# Fitting a nanobody to a DUF6894 family protein

The site on this target, a DUF6894 family protein from Acetobacteraceae, mixes aromatic and aliphatic side chains with acids and bases. A binder has to cover the greasy parts without stripping water from a charge that it cannot pair. All structures and binding outcomes below are computed, and none is measured.

Target sequence: MPKYFFHVHDGRSPPDHRGTDFPDLLAARVEAARYGGELLQAHAQTFWNDDEWTIEVTNETGLTLFTLIFMATDAPTLQYRAPTPPRP

Starting nanobody sequence: QVQLQESGGGLVQAGGSLRLSCAASGSIGKILREGWYRQAPGKLRELVAAIFSSGSTSYADSVKGRFTISRDNAKNTVYLQMNSLKAEDTAVYYCNAEVLDSDILYEYWGQGTQVTVSS

This is the structural model for those sequences.
Amino acid sequence: MPKYFFHVHDGRSPPDHRGTDFPDLLAARVEAARYGGELLQAHAQTFWNDDEWTIEVTNETGLTLFTLIFMATDAPTLQYRAPTPPRP
Amino acid sequence: QVQLQESGGGLVQAGGSLRLSCAASGSIGKILREGWYRQAPGKLRELVAAIFSSGSTSYADSVKGRFTISRDNAKNTVYLQMNSLKAEDTAVYYCNAEVLDSDILYEYWGQGTQVTVSS
């Protein structure tokens, strides 16, 4: 049975050394969505303080199979900041 | 902070059964994933079974159909029912938990319980 590694990239989580066996990619995708939803729910108070975070799912060799991306953007009127020089 | 305590190991004859328990105690945050690992002398530690907070389970091919992982949320305890035991199941069995507490994902290990299968 294929082994899948769920790496949380939030600036503070260690890589997944353990892995979990699933019968196929679809099963891994479903569980990744549930796992990500639980992380999002637990972090609701701090979610808006952070940049995006992701769950990268790899196989045993470290090949990325898929990535869940968690981010939010405000409308331009809420995102206003002091002017910064544009990059060339 | 979480402490994991395994119990239920011991000596059993081939074809027999054992039930391992892993009780979690302390300041328990949200447990996202729990698992049983085993390590035989001279071998790498391997995943045996895992259970997600969703209830989804996963098993190593070598134990599928013989072992069952389950969780009692009221007791914060995870079980491994091991049936049709074979000599190759002899190992130290470790409980592992992935716990989310205060926005930090922690990994905890138990101290292990010995399972010995004799013919």

Each variant is built on the best design so far, called the reference, and compared with it. The first reference is the starting nanobody, which has no reliably predicted position on the target.

## E98Q+D103G

The E98Q+D103G variant is assessed first, and its predicted binding is weaker than that of the reference. The edits remove two negative charges from the binder's CDR3 loop. Neither design is placed with confidence, so contacts cannot explain the difference.

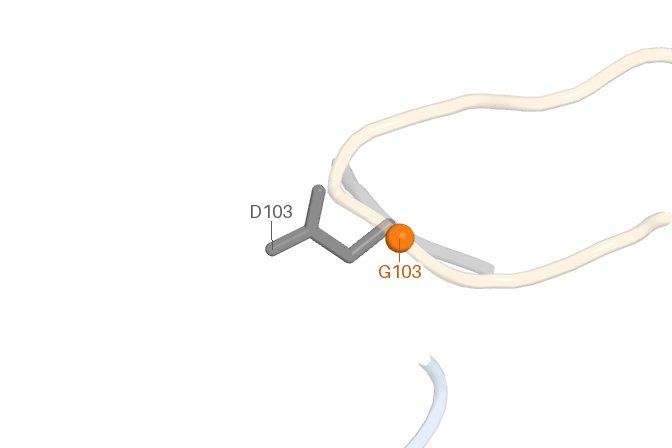
D103G is shown with the old binder laid onto the new pose, old side chain in gray and new in orange, with no target residue (blue in close-ups) near enough to draw. Here and below, any dashes link polar atoms that lie close in one sampled model; some don't hold up in repeat predictions, and the text doesn't count them.

## D103Y

Taken alone, D103Y may well make binding less tight than the reference's, according to the prediction. A large aromatic ring replaces a CDR3 acid, but the binding position stays uncertain and offers no explanation.

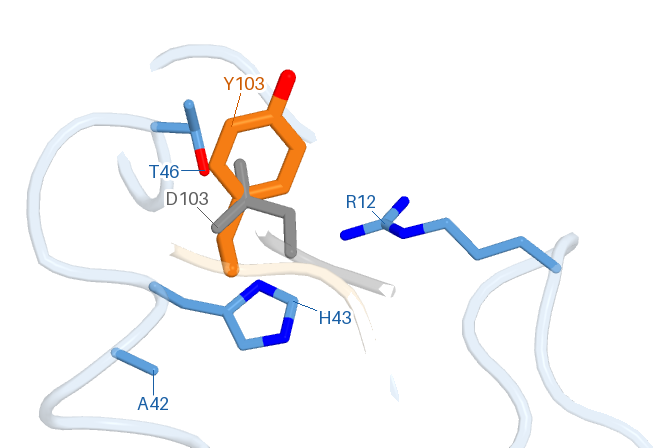
D103Y is shown with target Arg12, Ala42, His43 and Thr46.

## K30H+S53H+S54E+E98I

In the model, K30H+S53H+S54E+E98I renders the binder less sticky toward the target. The edits alter charge in all three CDRs without yielding a dependable interface to interpret. The starting design remains the reference.

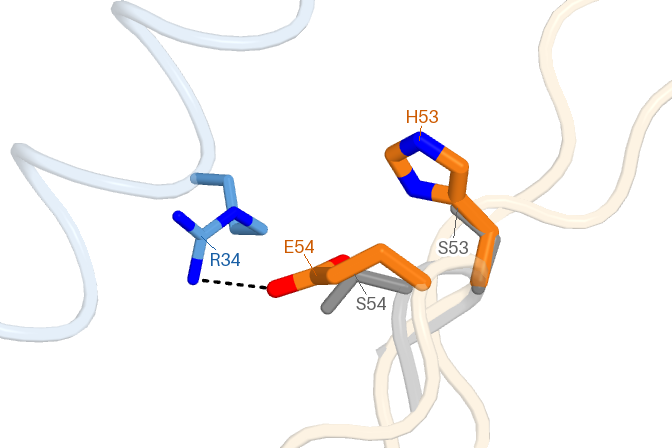
S54E and S53H are shown with target Arg34, the old binder laid onto the new pose.

## S53K+S56T

For S53K+S56T, predicted binding is stronger than that of the reference. The binder now takes a well-defined position, with CDR2 against a target helix. Binder Lys53 rests on target Glu38, and binder Thr56 hydrogen-bonds to target Glu31 and Arg34.

Lysine brings reach and a positive charge beside an acid, while threonine keeps serine's hydroxyl on a more restricted side chain. Either could account for the gain. This variant becomes the reference.

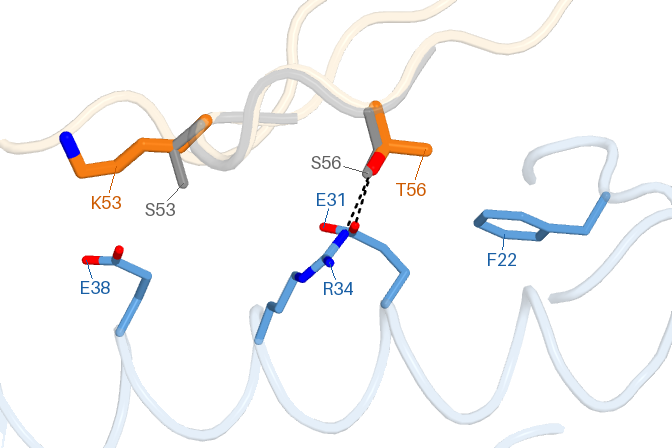
S56T and S53K are shown with target Phe22, Glu31, Arg34 and Glu38.

## K30Q+N96T+D103Y+L105R

Taken together, K30Q+N96T+D103Y+L105R is expected to bind far less tightly than the reference. In the reference, Lys30 in CDR1 forms a salt bridge with target Glu38 and hydrogen-bonds to its backbone and to target Gln41. In CDR3, Asn96 bonds to target Arg18, Asp103 meets target His43 and Thr46, and Leu105 lies against target Val8, Ser13 and Leu39.

The variant cannot be placed reliably. Putting arginine's charge against valine and leucine is a plausible cost, as is losing the salt bridge, but the effects are not separated.

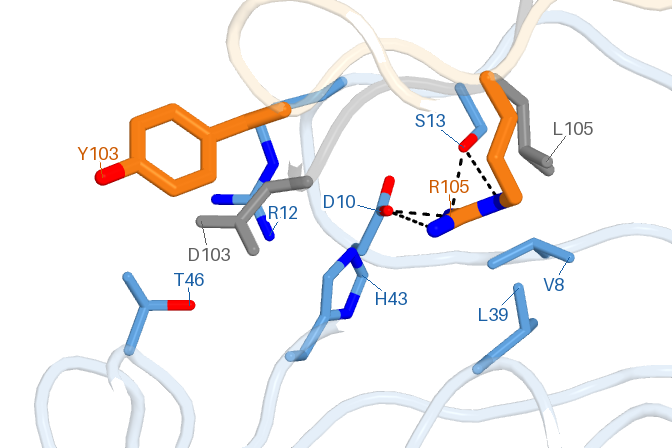
L105R and D103Y are shown with target Val8, Asp10, Arg12, Ser13, Leu39, His43 and Thr46.

## S54T+T56I+L100V+L105V

S54T+T56I+L100V+L105V leaves the binder far less sticky in the prediction, with no settled position. Binder Ser54 and Thr56 both hydrogen-bond to target Glu31 in the reference, and isoleucine at 56 has no hydroxyl to offer. The valines also shorten binder Leu100 and Leu105, which both reach target Leu39. Lost polarity and lost reach may each contribute.

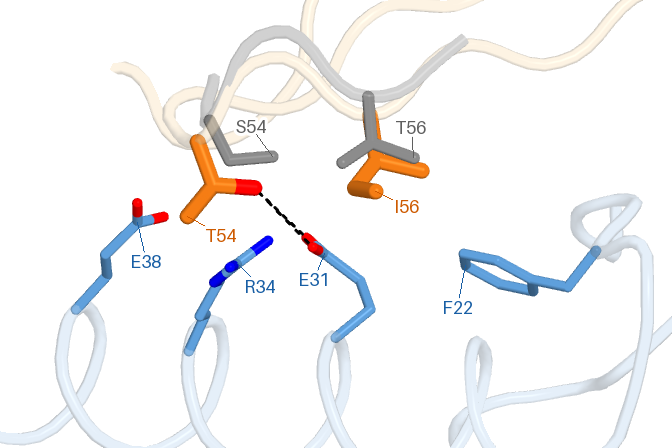
S54T and T56I are shown with target Phe22, Glu31, Arg34 and Glu38.

## L32I+S54P

With L32I+S54P, computed binding is far weaker than the reference's, and the placement becomes uncertain. Leu32 in CDR1 sits against target Tyr35, Glu38 and Leu39, where isoleucine's earlier branch may fit poorly. Proline removes the hydroxyl of binder Ser54, a hydrogen-bond partner of target Glu31, and constrains the CDR2 backbone. Either edit could be responsible.

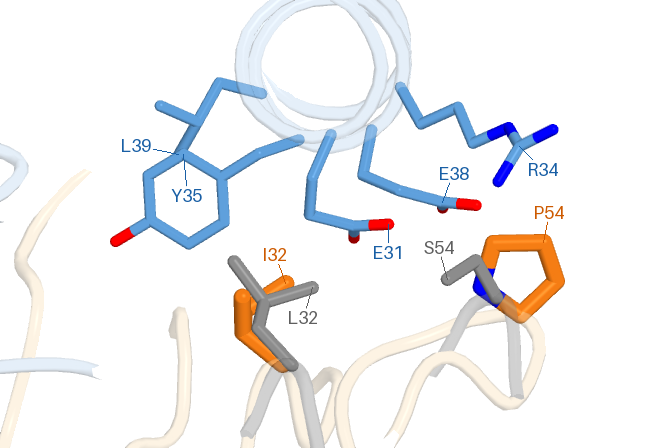
L32I and S54P are shown with target Glu31, Arg34, Tyr35, Glu38 and Leu39, the variant laid onto the earlier design's pose.

## L32M

On its own, the L32M variant may well bind more tightly than the reference, the model suggests. Binder Met32 touches the same target residues as leucine: Tyr35, Glu38 and Leu39. The contacts alone therefore do not explain the gain, though a longer, unbranched chain may settle more closely against the helix. L32M is carried forward.

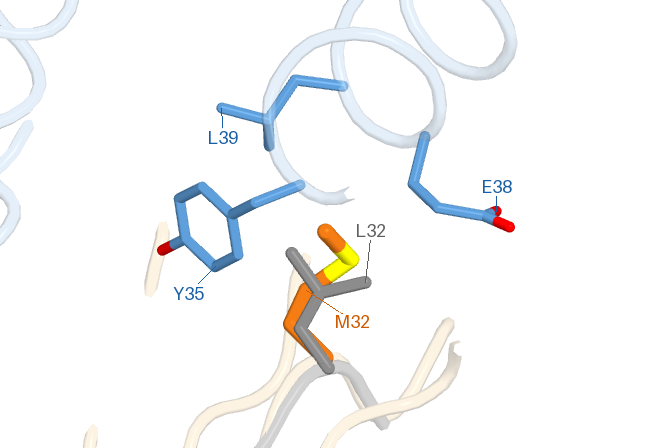
L32M is shown with target Tyr35, Glu38 and Leu39.

## L100T+I104T

In the model, L100T+I104T makes the binder far stickier. Leu100 in CDR3 leans on target Leu39 and His43, whereas Thr100 keeps the first contact and hydrogen-bonds to the histidine. Binder Ile104 lies against target Arg12, which Thr104 only grazes.

Nearby contacts shift too. The backbones of binder Asp101 and Ser102 gain bonds to target His43 and Thr46 respectively, while binder Asp103 lets go of both. Binder Lys30 gains a bond to target Gln41. Threonine's methyl and hydroxyl seem suited to this partly polar edge, although neither edit is tested alone. Both enter the reference.

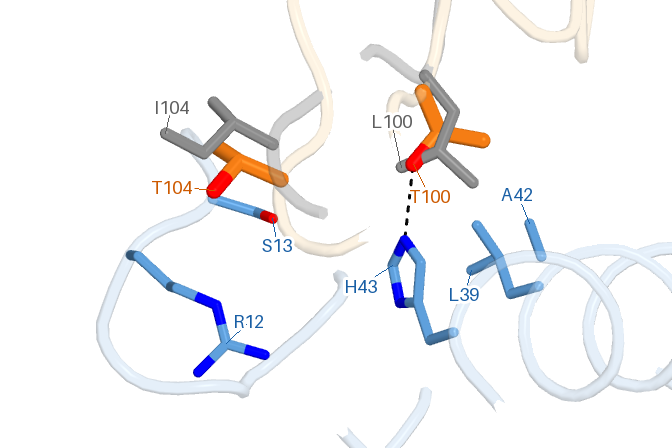
L100T and I104T are shown with target Arg12, Ser13, Leu39, Ala42 and His43.

## E34T+A50D+S102D+D103G

The predicted binding of E34T+A50D+S102D+D103G is stronger than that of the reference. Ala50 in CDR2 only brushes target Thr20, but Asp50 hydrogen-bonds to it and forms a salt bridge with target Arg18. Binder Arg33 and Leu47 also come to rest on that arginine. Binder Thr34 just reaches it, replacing a glutamate with no steady partner.

In CDR3, Asp102 and Gly103 make only glancing contacts, giving up a backbone bond to target Thr46 and a salt bridge with target Arg12. The new pairing at target Arg18 may outweigh those losses, but the gain belongs to the set. All four edits are kept.

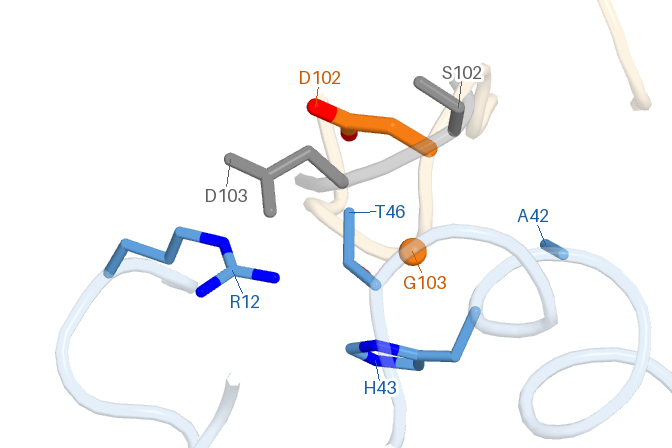
D103G and S102D are shown with target Arg12, Ala42, His43 and Thr46.

## R33S+D50Y

R33S+D50Y renders the modelled binder far less sticky. Binder Arg33 pairs with target Asp16 and lies against target Arg18 and Tyr35, while binder Asp50 pairs with target Arg18. The new serine and tyrosine both hydrogen-bond to that arginine, and binder Glu98 gains a salt bridge to it. These contacts apparently cannot replace the original charge pairs and packing.

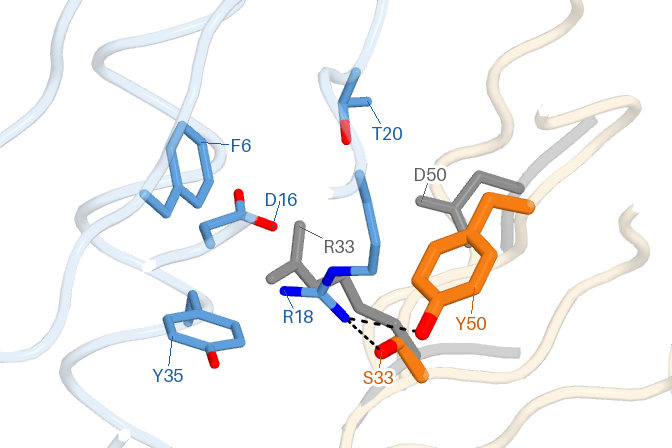
R33S and D50Y are shown with target Phe6, Asp16, Arg18, Thr20 and Tyr35.

## M32R+T34W+T56N+Y59H

As a set, M32R+T34W+T56N+Y59H is expected to bind far less tightly than the reference, and its position is unresolved. Arginine puts a charge where binder Met32 meets target Tyr35 and Leu39, and tryptophan may crowd target Arg18. Asparagine changes the group that bonds to target Glu31 and Arg34, while binder Tyr59 has only a faint contact with target Asp21 to lose. No single cause can be assigned.

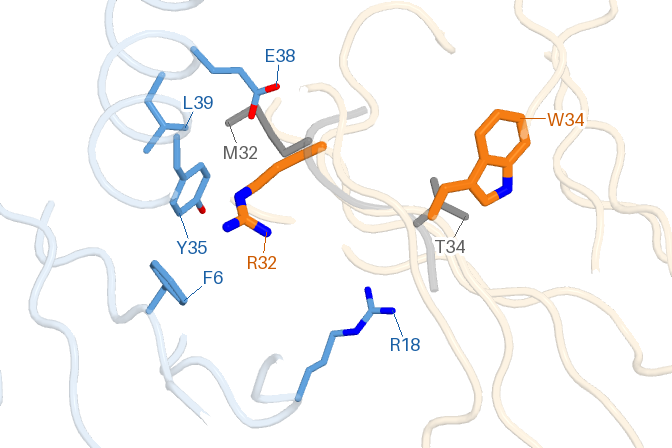
M32R and T34W are shown with target Phe6, Arg18, Tyr35, Glu38 and Leu39.

## G35A+F52G+Y59W+D102Y

For G35A+F52G+Y59W+D102Y, computed binding is far weaker than the reference's, with no trustworthy placement. Phe52 in CDR2 nestles among target Phe6, Thr20, Phe22, Glu31 and Tyr35, whereas the other edited residues hardly meet the target. Removing the ring from this aromatic cluster is the likeliest cause, though the other edits add bulk that could also interfere.

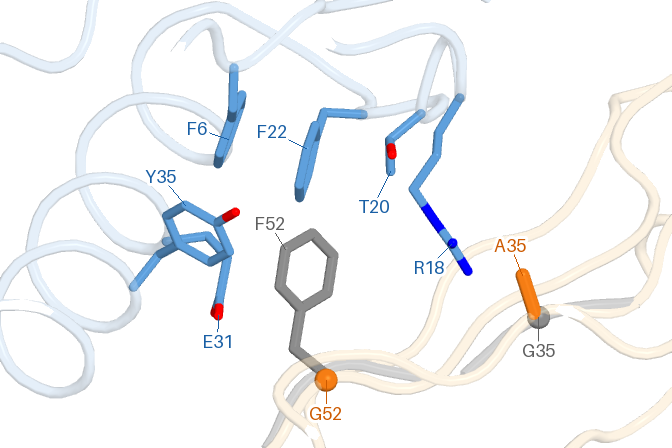
F52G and G35A are shown with target Phe6, Arg18, Thr20, Phe22, Glu31 and Tyr35, the variant laid onto the earlier design's pose.

## L105I

Taken alone, the L105I variant may well bind about as tightly as the reference, by prediction. Ile105 in CDR3 keeps leucine's contacts with target Val8 and Ser13, including the backbone bond to the serine, but no longer reaches target Leu39. This patch appears to tolerate a reshaped hydrophobic side chain of equal size. The reference retains Leu105.

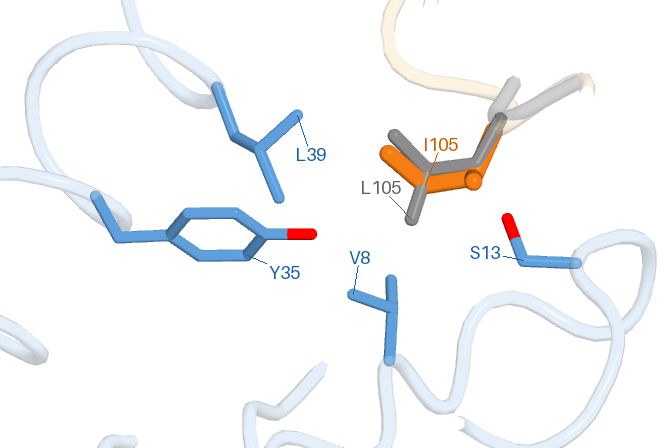
L105I is shown with target Val8, Ser13, Tyr35 and Leu39.

## D50A+F52Y+S58T+D102S

In the prediction, D50A+F52Y+S58T+D102S makes the binder far less sticky and leaves its position in doubt. Alanine removes the acid that pairs with target Arg18, and tyrosine brings a hydroxyl into the largely aromatic surroundings of binder Phe52. Threonine might disturb the bond from binder Ser58 to the backbone of target Asp21, while binder Asp102 has little contact to lose. These possible costs cannot be told apart.

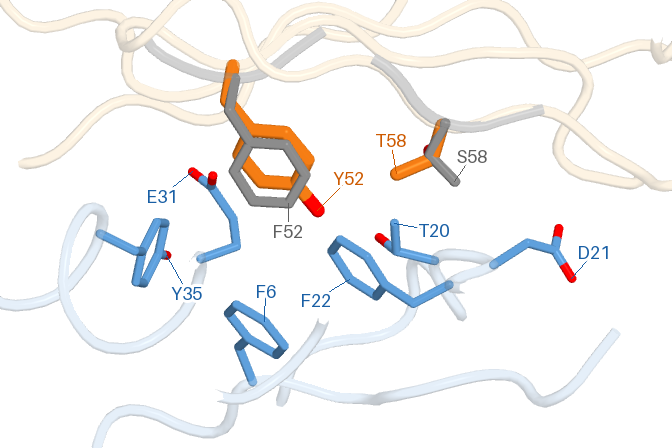
F52Y and S58T are shown with target Phe6, Thr20, Asp21, Phe22, Glu31 and Tyr35, the variant laid onto the earlier design's pose.

## T104D

Here the variant is T104D, and its predicted binding is far weaker than that of the reference. Binder Thr104 hydrogen-bonds to target Arg12 in the current reference. Aspartate forms a salt bridge with that arginine but also sits near the like charge of target Asp10. Elsewhere, binder Lys30 loses its hold on target Glu38 and Gln41.

Repulsion and this rearrangement probably outweigh the new salt bridges, including those from binder Lys53 to target Glu38 and binder Glu107 to target Arg18. An added charge has to suit all its neighbours.

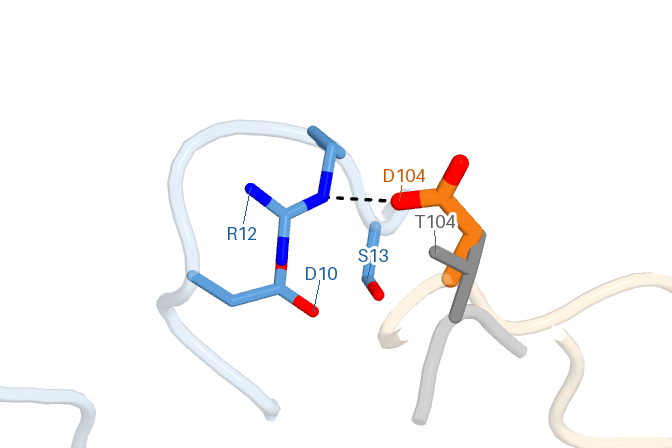
T104D is shown with target Asp10, Arg12 and Ser13.

## F52N+E98L

Taken as a pair, F52N+E98L is expected to bind far less tightly than the reference. Binder Asn52 merely skims target Thr20 and Glu31, abandoning the aromatic cluster. Binder Glu98 lies against target Tyr35 and hydrogen-bonds to it, and Leu98 does neither. Binder Arg33 also leaves that tyrosine. Uncovering the target's rings plausibly costs more than is saved by removing an acid near target Asp16.

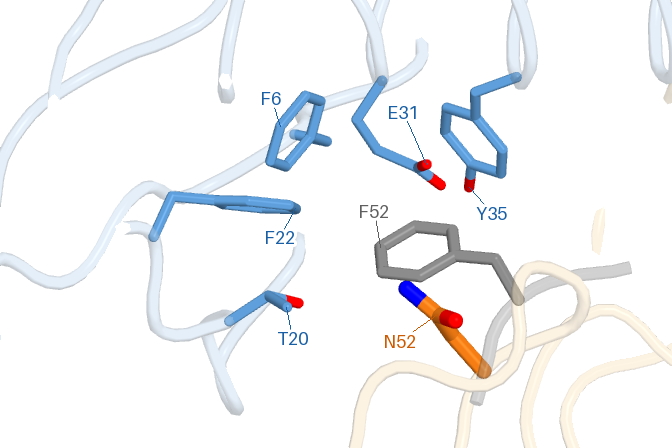
F52N is shown with target Phe6, Thr20, Phe22, Glu31 and Tyr35.

## L32M+E34T+A50D+S53K+S56T+L100T+S102D+D103G+I104T

The best design overall carries these edits. It has a confidently modelled interface and is predicted to bind far better than the starting nanobody.

Final sequence: QVQLQESGGGLVQAGGSLRLSCAASGSIGKIMRTGWYRQAPGKLRELVADIFKSGTTSYADSVKGRFTISRDNAKNTVYLQMNSLKAEDTAVYYCNAEVTDDGTLYEYWGQGTQVTVSS

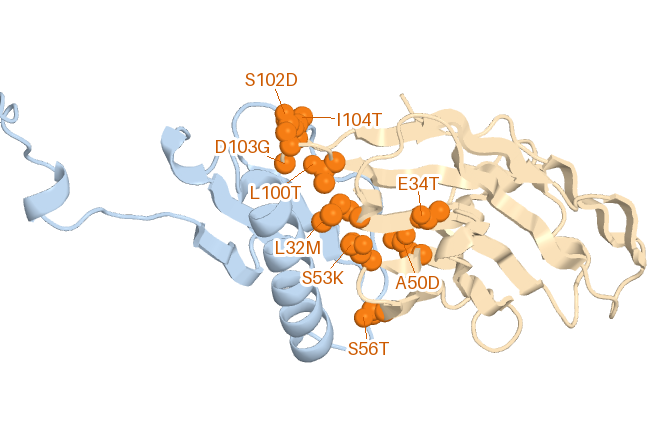
The whole final complex is shown with the target in pale blue, the binder in pale orange and the side chains that differ from the start as orange spheres.

## What this target wants from a binder

The predictions favor a hydrophobic centre: phenylalanine at binder position 52 against target Phe6, Phe22 and Tyr35, methionine at 32 along the helix, and leucine or isoleucine at 105 beside target Val8.

Around that centre they favor matched polar groups. Binder Asp50, Arg33 and Lys30 pair with target Arg18, Asp16 and Glu38 respectively. Small hydroxyl side chains at binder positions 54 and 56 meet target Glu31 and Arg34, while binder Asn96 and Glu98 bond to target Arg18 and Tyr35. At binder positions 100 and 104, a pair of threonines is preferred to the larger aliphatic residues.

The clearest thing to avoid is aspartate at binder position 104, near target Asp10. With less certainty, because the edits come in groups, the predictions also disfavor removing the ring at binder position 52, breaking the charge pairs, dropping the CDR2 hydroxyls, or placing arginine at binder position 32 or 105.